A cysteine, set in a loop beside a histidine, marked the binding site on the deoxyuridine 5'-triphosphate nucleotidohydrolase from Clostridia.

Target sequence: MQLNIKLLREGAAVPEYQTEGAAALDLRACLDAPVTLAPGARAKIPTGVAIELPAGCAGFVMARSGLSSRHGVALANGVGLIDPDYRGEVCATLQNSGDAPFTVCHGDRVAQLCIVPFVQVSCVLCEALSDTARGEGGHGSTGVR

Starting minibinder, 94 residues: GFDAEDLEIEDVYPVLYKGRIVYAISFTYDDDPRYEGDAYVNEDGELVKIIAYNIDEDELYEIEQEPVKVDISDRDEVREILVERMDEFLESLQ

Predicted structure:
Amino acid sequence: MQLNIKLLREGAAVPEYQTEGAAALDLRACLDAPVTLAPGARAKIPTGVAIELPAGCAGFVMARSGLSSRHGVALANGVGLIDPDYRGEVCATLQNSGDAPFTVCHGDRVAQLCIVPFVQVSCVLCEALSDTARGEGGHGSTGVR
Amino acid sequence: GFDAEDLEIEDVYPVLYKGRIVYAISFTYDDDPRYEGDAYVNEDGELVKIIAYNIDEDELYEIEQEPVKVDISDRDEVREILVERMDEFLESLQ
Repeated sequence: MQLNIKLLREGAAVPEYQTEGAAALDLRACLDAPVTLAPGARAKIPTGVAIELPAGCAGFVMARSGLSSRHGVALANGVGLIDPDYRGEVCATLQNSGDAPFTVCHGDRVAQLCIVPFVQVSCVLCEALSDTARGEGGHGSTGVR
Repeated sequence: GFDAEDLEIEDVYPVLYKGRIVYAISFTYDDDPRYEGDAYVNEDGELVKIIAYNIDEDELYEIEQEPVKVDISDRDEVREILVERMDEFLESLQ
């Protein structure tokens, strides 16, 4: 399976899997100057990359665990969803939930991109749903034990 | 001057540079001054650019390089060349 990519500016990095068997591609910042996020601030970090998703796939822009666990920096939207017809620049909107300034430099790994197959459904309104052994118990049917 | 023992190669990744794909060798320098940056090596194996961010002074340098052959698989060679080229640049600022 192939992901078509376009590099939009000088210094834009080709997205890569960091390890064999990795689930997501690294996304790197493509910046003319460093961006410093004060505590509580957010900024939209461009990658210089546009993508063409394979048919039936979406893109999830996800936080890197190292940024969130060590610096308190996360994606402002949690997970960025890229629909199949989006051709704009992929960006990561970072938010600093930590207590110290955090600086993003050109080339820094700021997010990761996971390509995910999806299904589209027609919603059918029903007055009743079919019975199952679990029934309505999905939200704690076994209790808190 | 820079000490090769304090310079670490963090990653090698492809980037767009002057209409071609080159390899960016990501590095950090953890001494005084502290730096992080990328060194661009073209497909002919030549170092052509260094981008270096001085963390302590919040200053970014984009340094065109006179081409020099480097073997990107030889991490010690890459470190020695980066130290030499960074030292030359920093001396030019004085």

All structures and binding effects described here came from computation, not experiment. At the outset, the binder's first strand formed backbone hydrogen bonds with a target loop running from Gly11 to Val14. Each candidate was built from, and compared with, the working design, meaning the best so far.

## Candidate 1

With serine in place of Asp11, aspartate in place of Asn54 and glutamate in place of Leu60, the binder was predicted to hold the target far more loosely. No reliable complex emerged. On the first strand, Asp11 had formed a salt bridge with target Arg28, whereas the other two residues, on the fourth and fifth strands, had made little contact. Losing that bridge may have contributed.

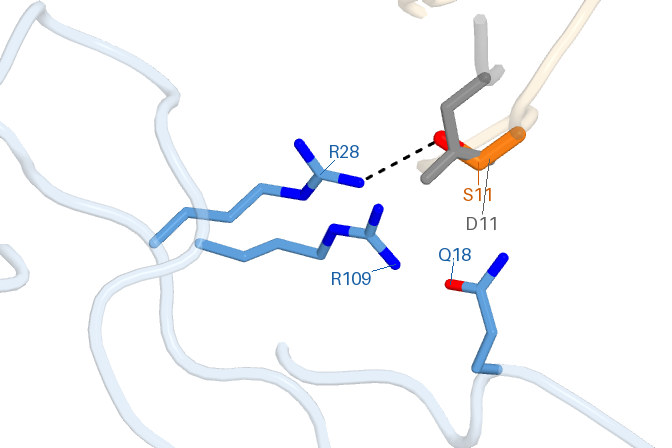
Serine (orange, new) in place of Asp11 (gray, old), with target Gln18, Arg28 and Arg109 (blue). Dashes in these pictures mark polar contacts in a single prediction; the discussion ignores those that don't recur across predictions.

## Candidate 2

The candidate with leucine in place of Lys18 was expected to bind more weakly. This loop position kept its backbone hydrogen bond to target Glu10, so the contacts offered no explanation. Lysine's positive charge may have suited the nearby glutamate.

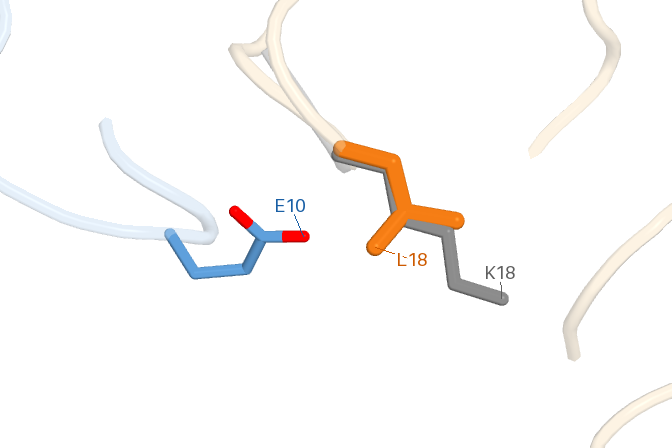
Leucine in place of Lys18, with target Glu10.

## Candidate 3

Modelled with lysine in place of Glu36, phenylalanine in place of Tyr53 and histidine in place of Leu60, the binder appeared stronger and became the working design. On the third strand, Glu36 had faced the like charge of target Asp108; lysine formed a salt bridge there and lay against target Cys105. Phe53 preserved tyrosine's contacts, and His60 settled against target Pro34. Turning repulsion into attraction was a plausible cause, though it was not isolated.

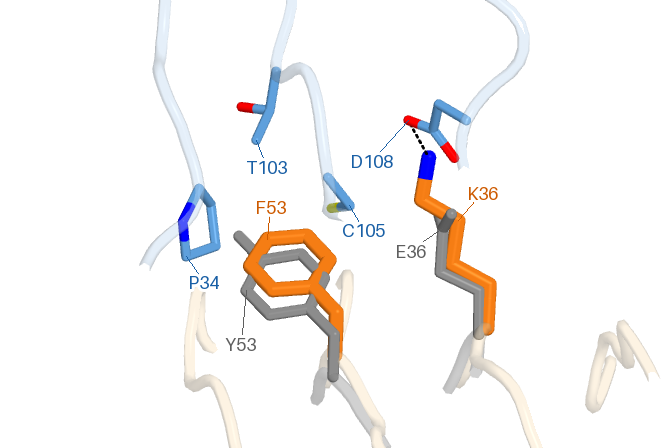
Phenylalanine in place of Tyr53 and lysine in place of Glu36, with target Pro34, Thr103, Cys105 and Asp108.

## Candidate 4

Relative to the working design, histidine in place of Leu16, asparagine in place of Lys18 and leucine in place of Asp38 weakened the predicted interaction. First-strand position 16 exchanged packing against target Arg9 for a hydrogen bond to its backbone, and position 18 lost its bond to target Glu10. Leu38 met target His106, but Phe53 and His60 left target Pro34 in a wider rearrangement that obscured individual effects.

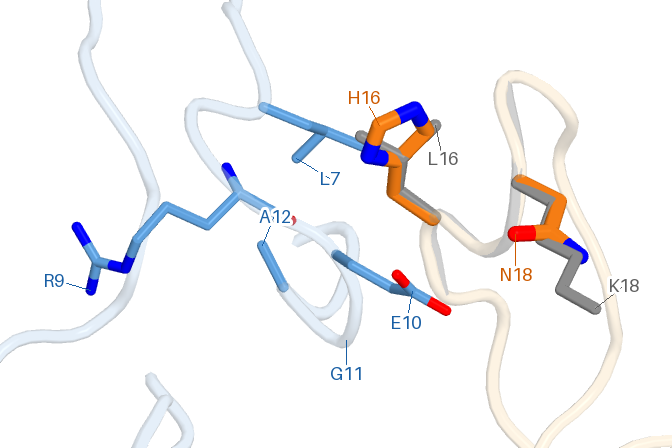
Histidine in place of Leu16 and asparagine in place of Lys18, with target Leu7, Arg9 and Glu10.

## Candidate 5

For glycine in place of Leu16, the prediction was reduced binding. The backbone hydrogen bonds with target Gly11 and Ala12 survived, but packing against target Leu7 and Arg9 disappeared. This suggested that the side chain itself mattered, although glycine's flexibility could also have loosened the strand.

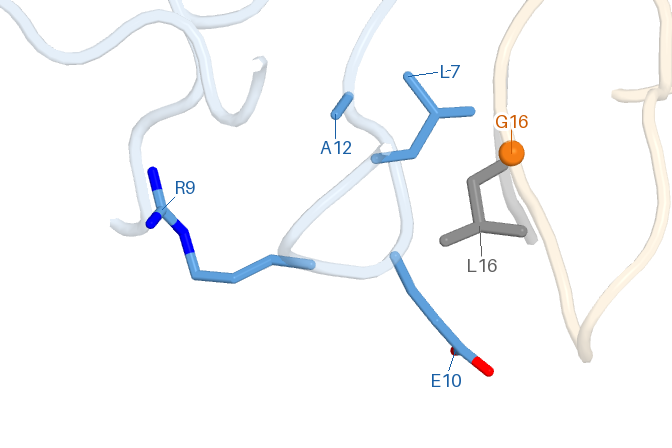
Glycine in place of Leu16, with target Leu7, Arg9 and Ala12.

## Candidate 6

With tyrosine in place of Pro14, leucine in place of Asp38 and threonine in place of Tyr40, the binder's computed hold was far looser. It could not be placed with confidence. Pro14 had paired with the backbone of target Val14 and rested against that residue and Glu16, while third-strand Tyr40 had hydrogen-bonded to target His106. Disturbing either could have been costly.

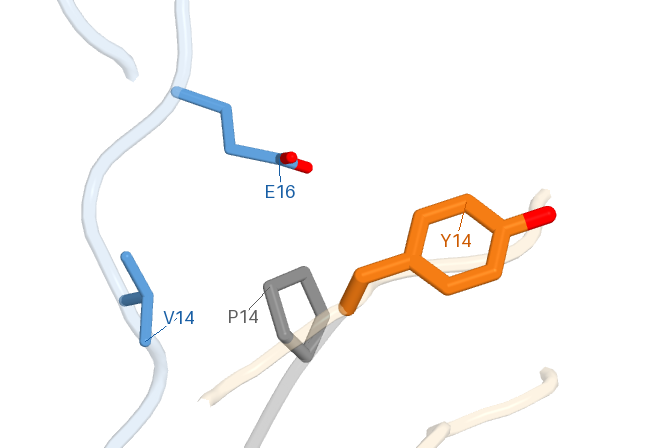
Tyrosine in place of Pro14, laid onto the earlier design's pose, with target Val14 and Glu16.

## Candidate 7

The candidate with glycine in place of Asp31 and tyrosine in place of Phe53 was expected to bind more tightly, and both mutations were carried forward. Loop position 31 made no lasting target contact in either form, and the restored tyrosine covered target Pro34, Thr103 and Cys105 as phenylalanine had. The contacts left the gain unexplained.

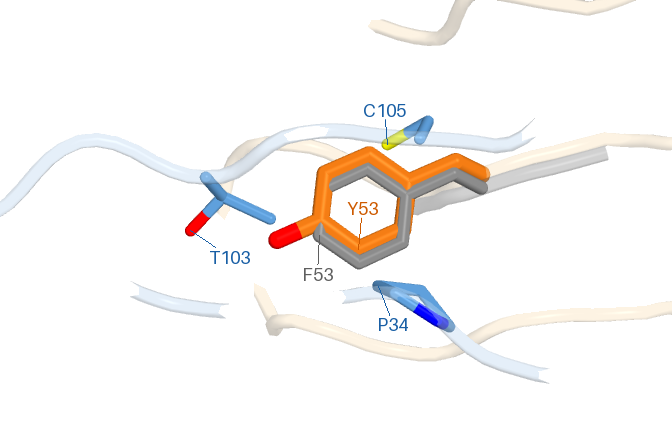
Tyrosine in place of Phe53, with target Pro34, Thr103 and Cys105.

## Candidate 8

Modelled with serine in place of Asp11, threonine in place of Tyr13 and phenylalanine in place of His60, the binder appeared weaker. Position 11 traded salt bridges with target Arg28 and Arg109 for a hydrogen bond to Arg28. Thr13 only grazed target Ala13 and Arg28, where the ring had lain, while Phe60 stayed against target Pro34. Lost charge pairing and lost packing probably both counted.

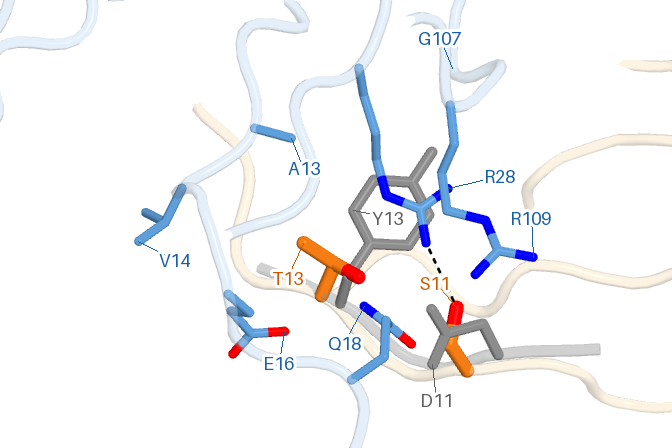
Threonine in place of Tyr13 and serine in place of Asp11, with target Ala13, Arg28 and Arg109.

## Candidate 9

Alanine in place of Val15, tryptophan in place of Leu16 and methionine in place of Tyr17 made the predicted interaction weaker. Ala15 scarcely reached target Ala12 and Ala13, which valine had covered, and Trp16 packed against target Leu7 but no longer Arg9. Position 17 remained marginal. The first strand seemed to fit less well, and farther away Tyr53 left target Thr103 and Cys105.

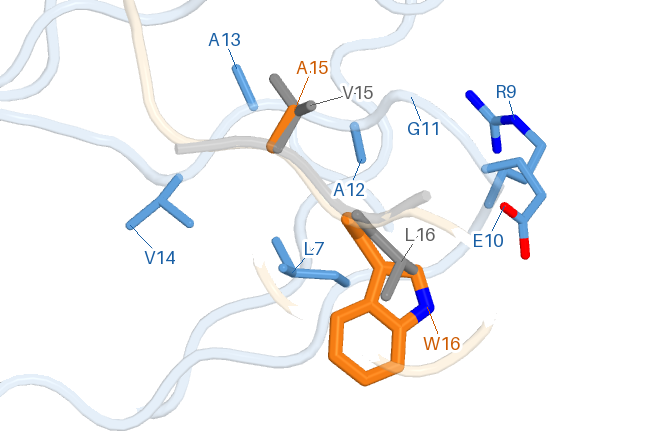
Tryptophan in place of Leu16 and alanine in place of Val15, with target Leu7, Arg9, Ala12 and Ala13.

## Candidate 10

For arginine in place of Glu80, the prediction was essentially unchanged binding, and the mutation was not kept. Neither side chain engaged the target from this position on the first helix, which probably explained why a charge reversal mattered so little.

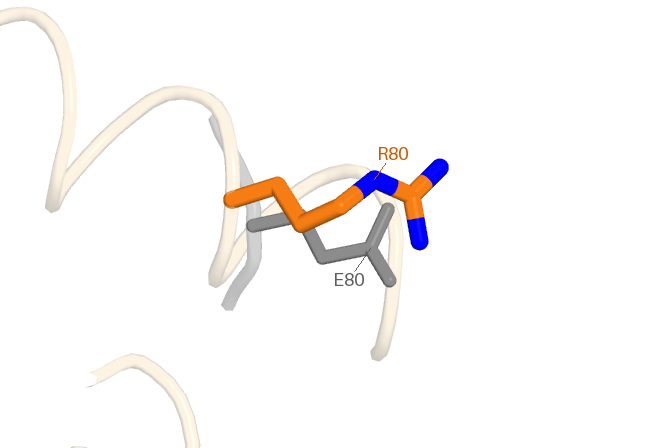
Arginine in place of Glu80, with no target residue near enough to show.

## Candidate 11

With arginine in place of Leu16 and leucine in place of Tyr17, the binder was predicted to hold on far more loosely. No dependable pose was found. Leu16 had nestled against target Leu7 and Arg9, whereas Tyr17 had merely brushed target Glu10. A positive charge would plausibly sit poorly beside a leucine and another arginine.

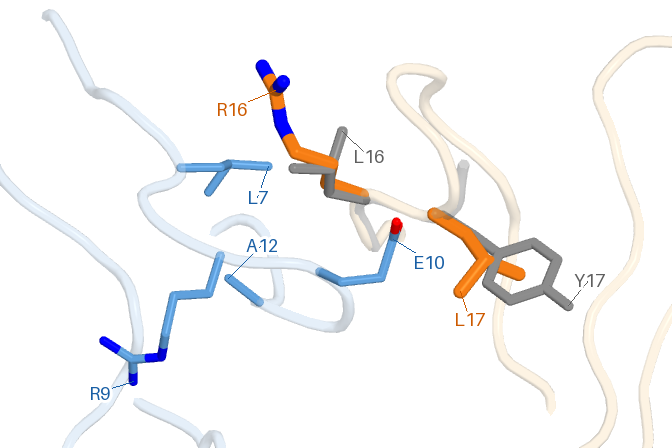
Arginine in place of Leu16 and leucine in place of Tyr17, with target Leu7, Arg9 and Glu10.

## Candidate 12

The candidate with asparagine in place of Lys36 and histidine in place of Tyr40 was expected to bind far more weakly. Asn36 lost the salt bridge with target Asp108 and most of the contact with target Cys105, and His40 lost the hydrogen bond to target His106. Both replacements were shorter, and apparently neither spanned the gap to this target loop well.

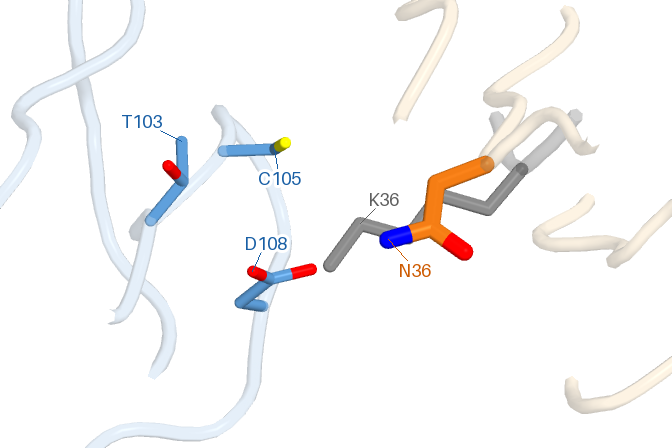
Asparagine in place of Lys36, with target Thr103, Cys105 and Asp108.

## Candidate 13

Modelled with tryptophan in place of Tyr13 and arginine in place of Tyr53, the binder appeared much weaker. Trp13 retained target Ala13 and Arg28 and added Gly107. Arg53 kept target Cys105 but gave up Pro34 and Thr103, and binder Lys36 ceased to pack against that cysteine. The losses pointed tentatively to position 53, where a flexible, charged chain had replaced a flat ring.

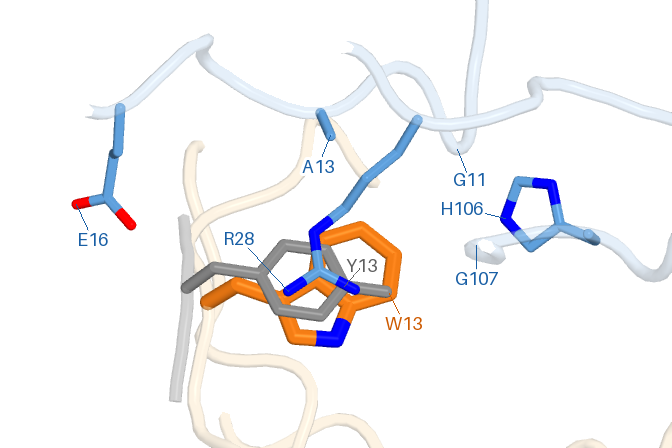
Tryptophan in place of Tyr13, with target Ala13, Arg28 and Gly107.

## Candidate 14

Relative to the working design, valine in place of Tyr53 weakened the computed interaction. From the fourth strand, valine reached target Pro34 but no longer Thr103 or Cys105. Hydrophobicity alone seemed insufficient for a patch that an aromatic ring could span.

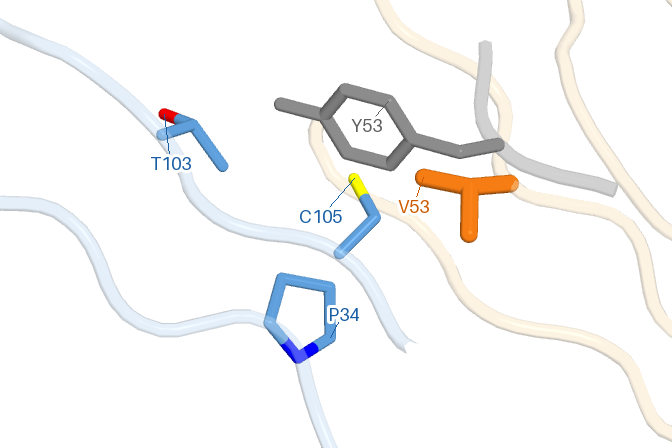
Valine in place of Tyr53, with target Pro34, Thr103 and Cys105.

## Candidate 15

For isoleucine in place of Val12, leucine in place of Tyr17 and glutamate in place of Tyr53, the prediction was greatly reduced binding. Ile12 remained peripheral and Leu17 gained packing against target Glu10, but Glu53 lost the whole patch that tyrosine had covered. Binder Val15, Leu16 and Lys36 also lost packing. As with arginine, charge at position 53 seemed unsuitable, though neither was tested alone.

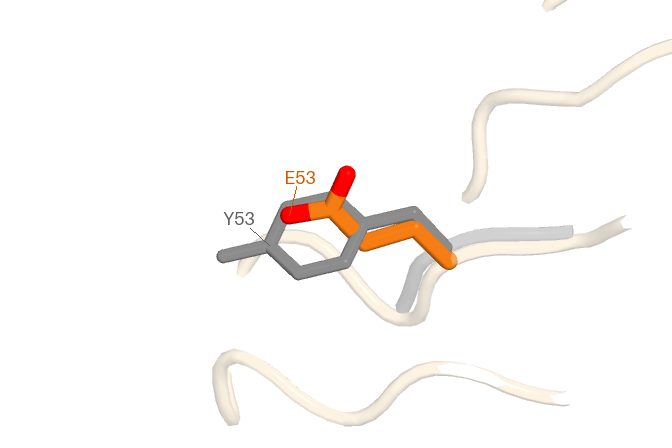
Glutamate in place of Tyr53, with the old binder laid onto the new pose and no target residue near enough to show.

## Candidate 16

With valine in place of Asp38, the binder was predicted to hold the target more tightly, and it became the working design. Both residues only skimmed target His106 and Gly107, although binder Asp11 gained packing against target Arg28. Local contacts did not explain the gain. Valine's preference for strands may have steadied the third strand; leucine had been tried here only alongside other mutations and gave no fair comparison.

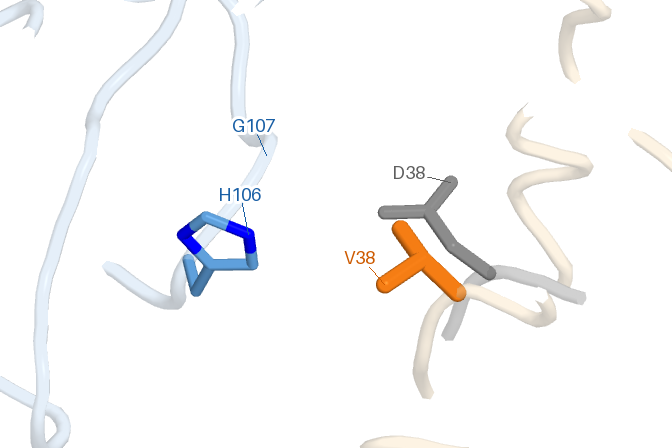
Valine in place of Asp38, with target His106 and Gly107.

## Candidate 17

The candidate carrying only tryptophan in place of Tyr13 was expected to bind about as tightly as the working design, and tyrosine stayed. The larger ring kept target Ala13 and Arg28 and reached Gly107 without evident benefit. This strengthened the inference that binder Arg53 had been the liability in candidate 13.

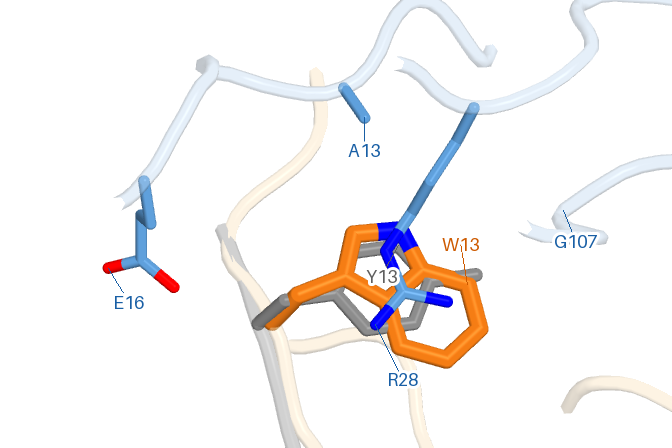
Tryptophan in place of Tyr13, with target Ala13, Glu16, Arg28 and Gly107.

## Candidate 18

Modelled with isoleucine in place of Val12 and arginine in place of Gln65, the binder appeared no different, and neither mutation was retained. First-strand position 12 still only brushed target Glu16, and loop position 65 made no steady contact before or after, so presumably little was at stake.

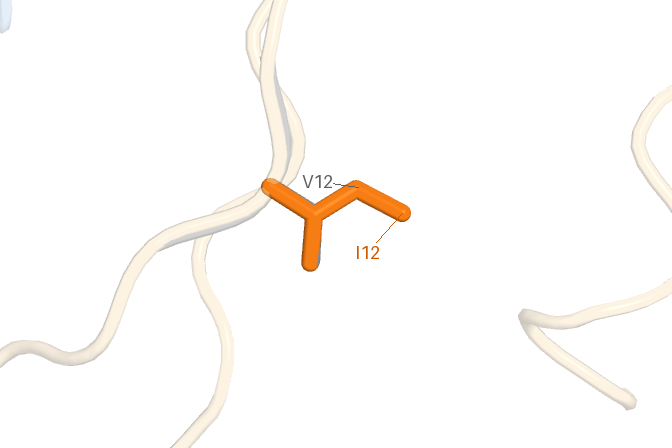
Isoleucine in place of Val12, with no target residue near enough to show.

## Candidate 19

Tryptophan in place of both Pro14 and Val15 made the predicted interaction far weaker. Trp14 preserved proline's contacts and added a backbone hydrogen bond to target Glu16, but Trp15 lay against target Gly11 instead of Ala12 and Ala13. Such bulk was probably hard to accommodate where the two backbones ran close together.

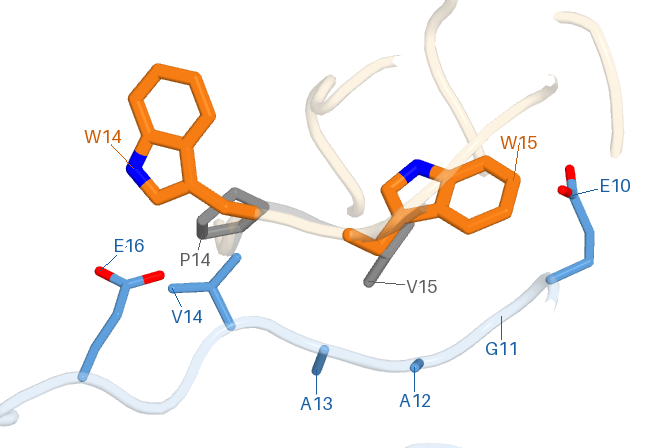
Tryptophan in place of Pro14 and Val15, with target Gly11, Ala12, Ala13, Val14 and Glu16.

## The resulting design

Candidate 16 was the best overall, with a confidently modelled interface and far better predicted binding than the start. It carried glycine in place of Asp31, lysine in place of Glu36, valine in place of Asp38 and histidine in place of Leu60.

Final sequence: GFDAEDLEIEDVYPVLYKGRIVYAISFTYDGDPRYKGVAYVNEDGELVKIIAYNIDEDEHYEIEQEPVKVDISDRDEVREILVERMDEFLESLQ

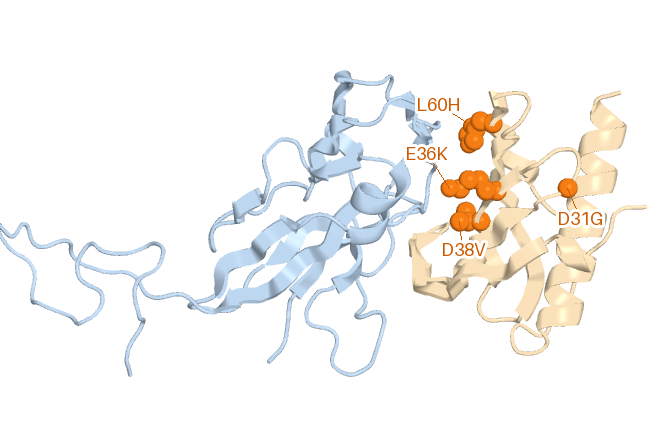
The final complex, with the target pale blue, the binder pale orange and side chains that differ from the start as orange spheres.

The predictions favored a binder whose first strand paired with the target backbone through Pro14 and Leu16. Along it, they favored aspartate at 11 for target Arg28 and Arg109, tyrosine or tryptophan at 13, a compact valine at 15 for target Ala12 and Ala13, and leucine at 16 for target Leu7 and Arg9, followed by lysine at 18 near target Glu10.

On the other strands, they favored lysine at 36 opposite target Asp108, valine over aspartate at 38, tyrosine at 40 for target His106, and an aromatic ring at 53 across target Pro34, Thr103 and Cys105, with binder His60 alongside. Several of these preferences rested on combined mutations. The changes to avoid, by the same predictions, were charge at 16 or 53, very bulky residues at 14 to 16, and shortening the side chains that supplied packing or salt bridges.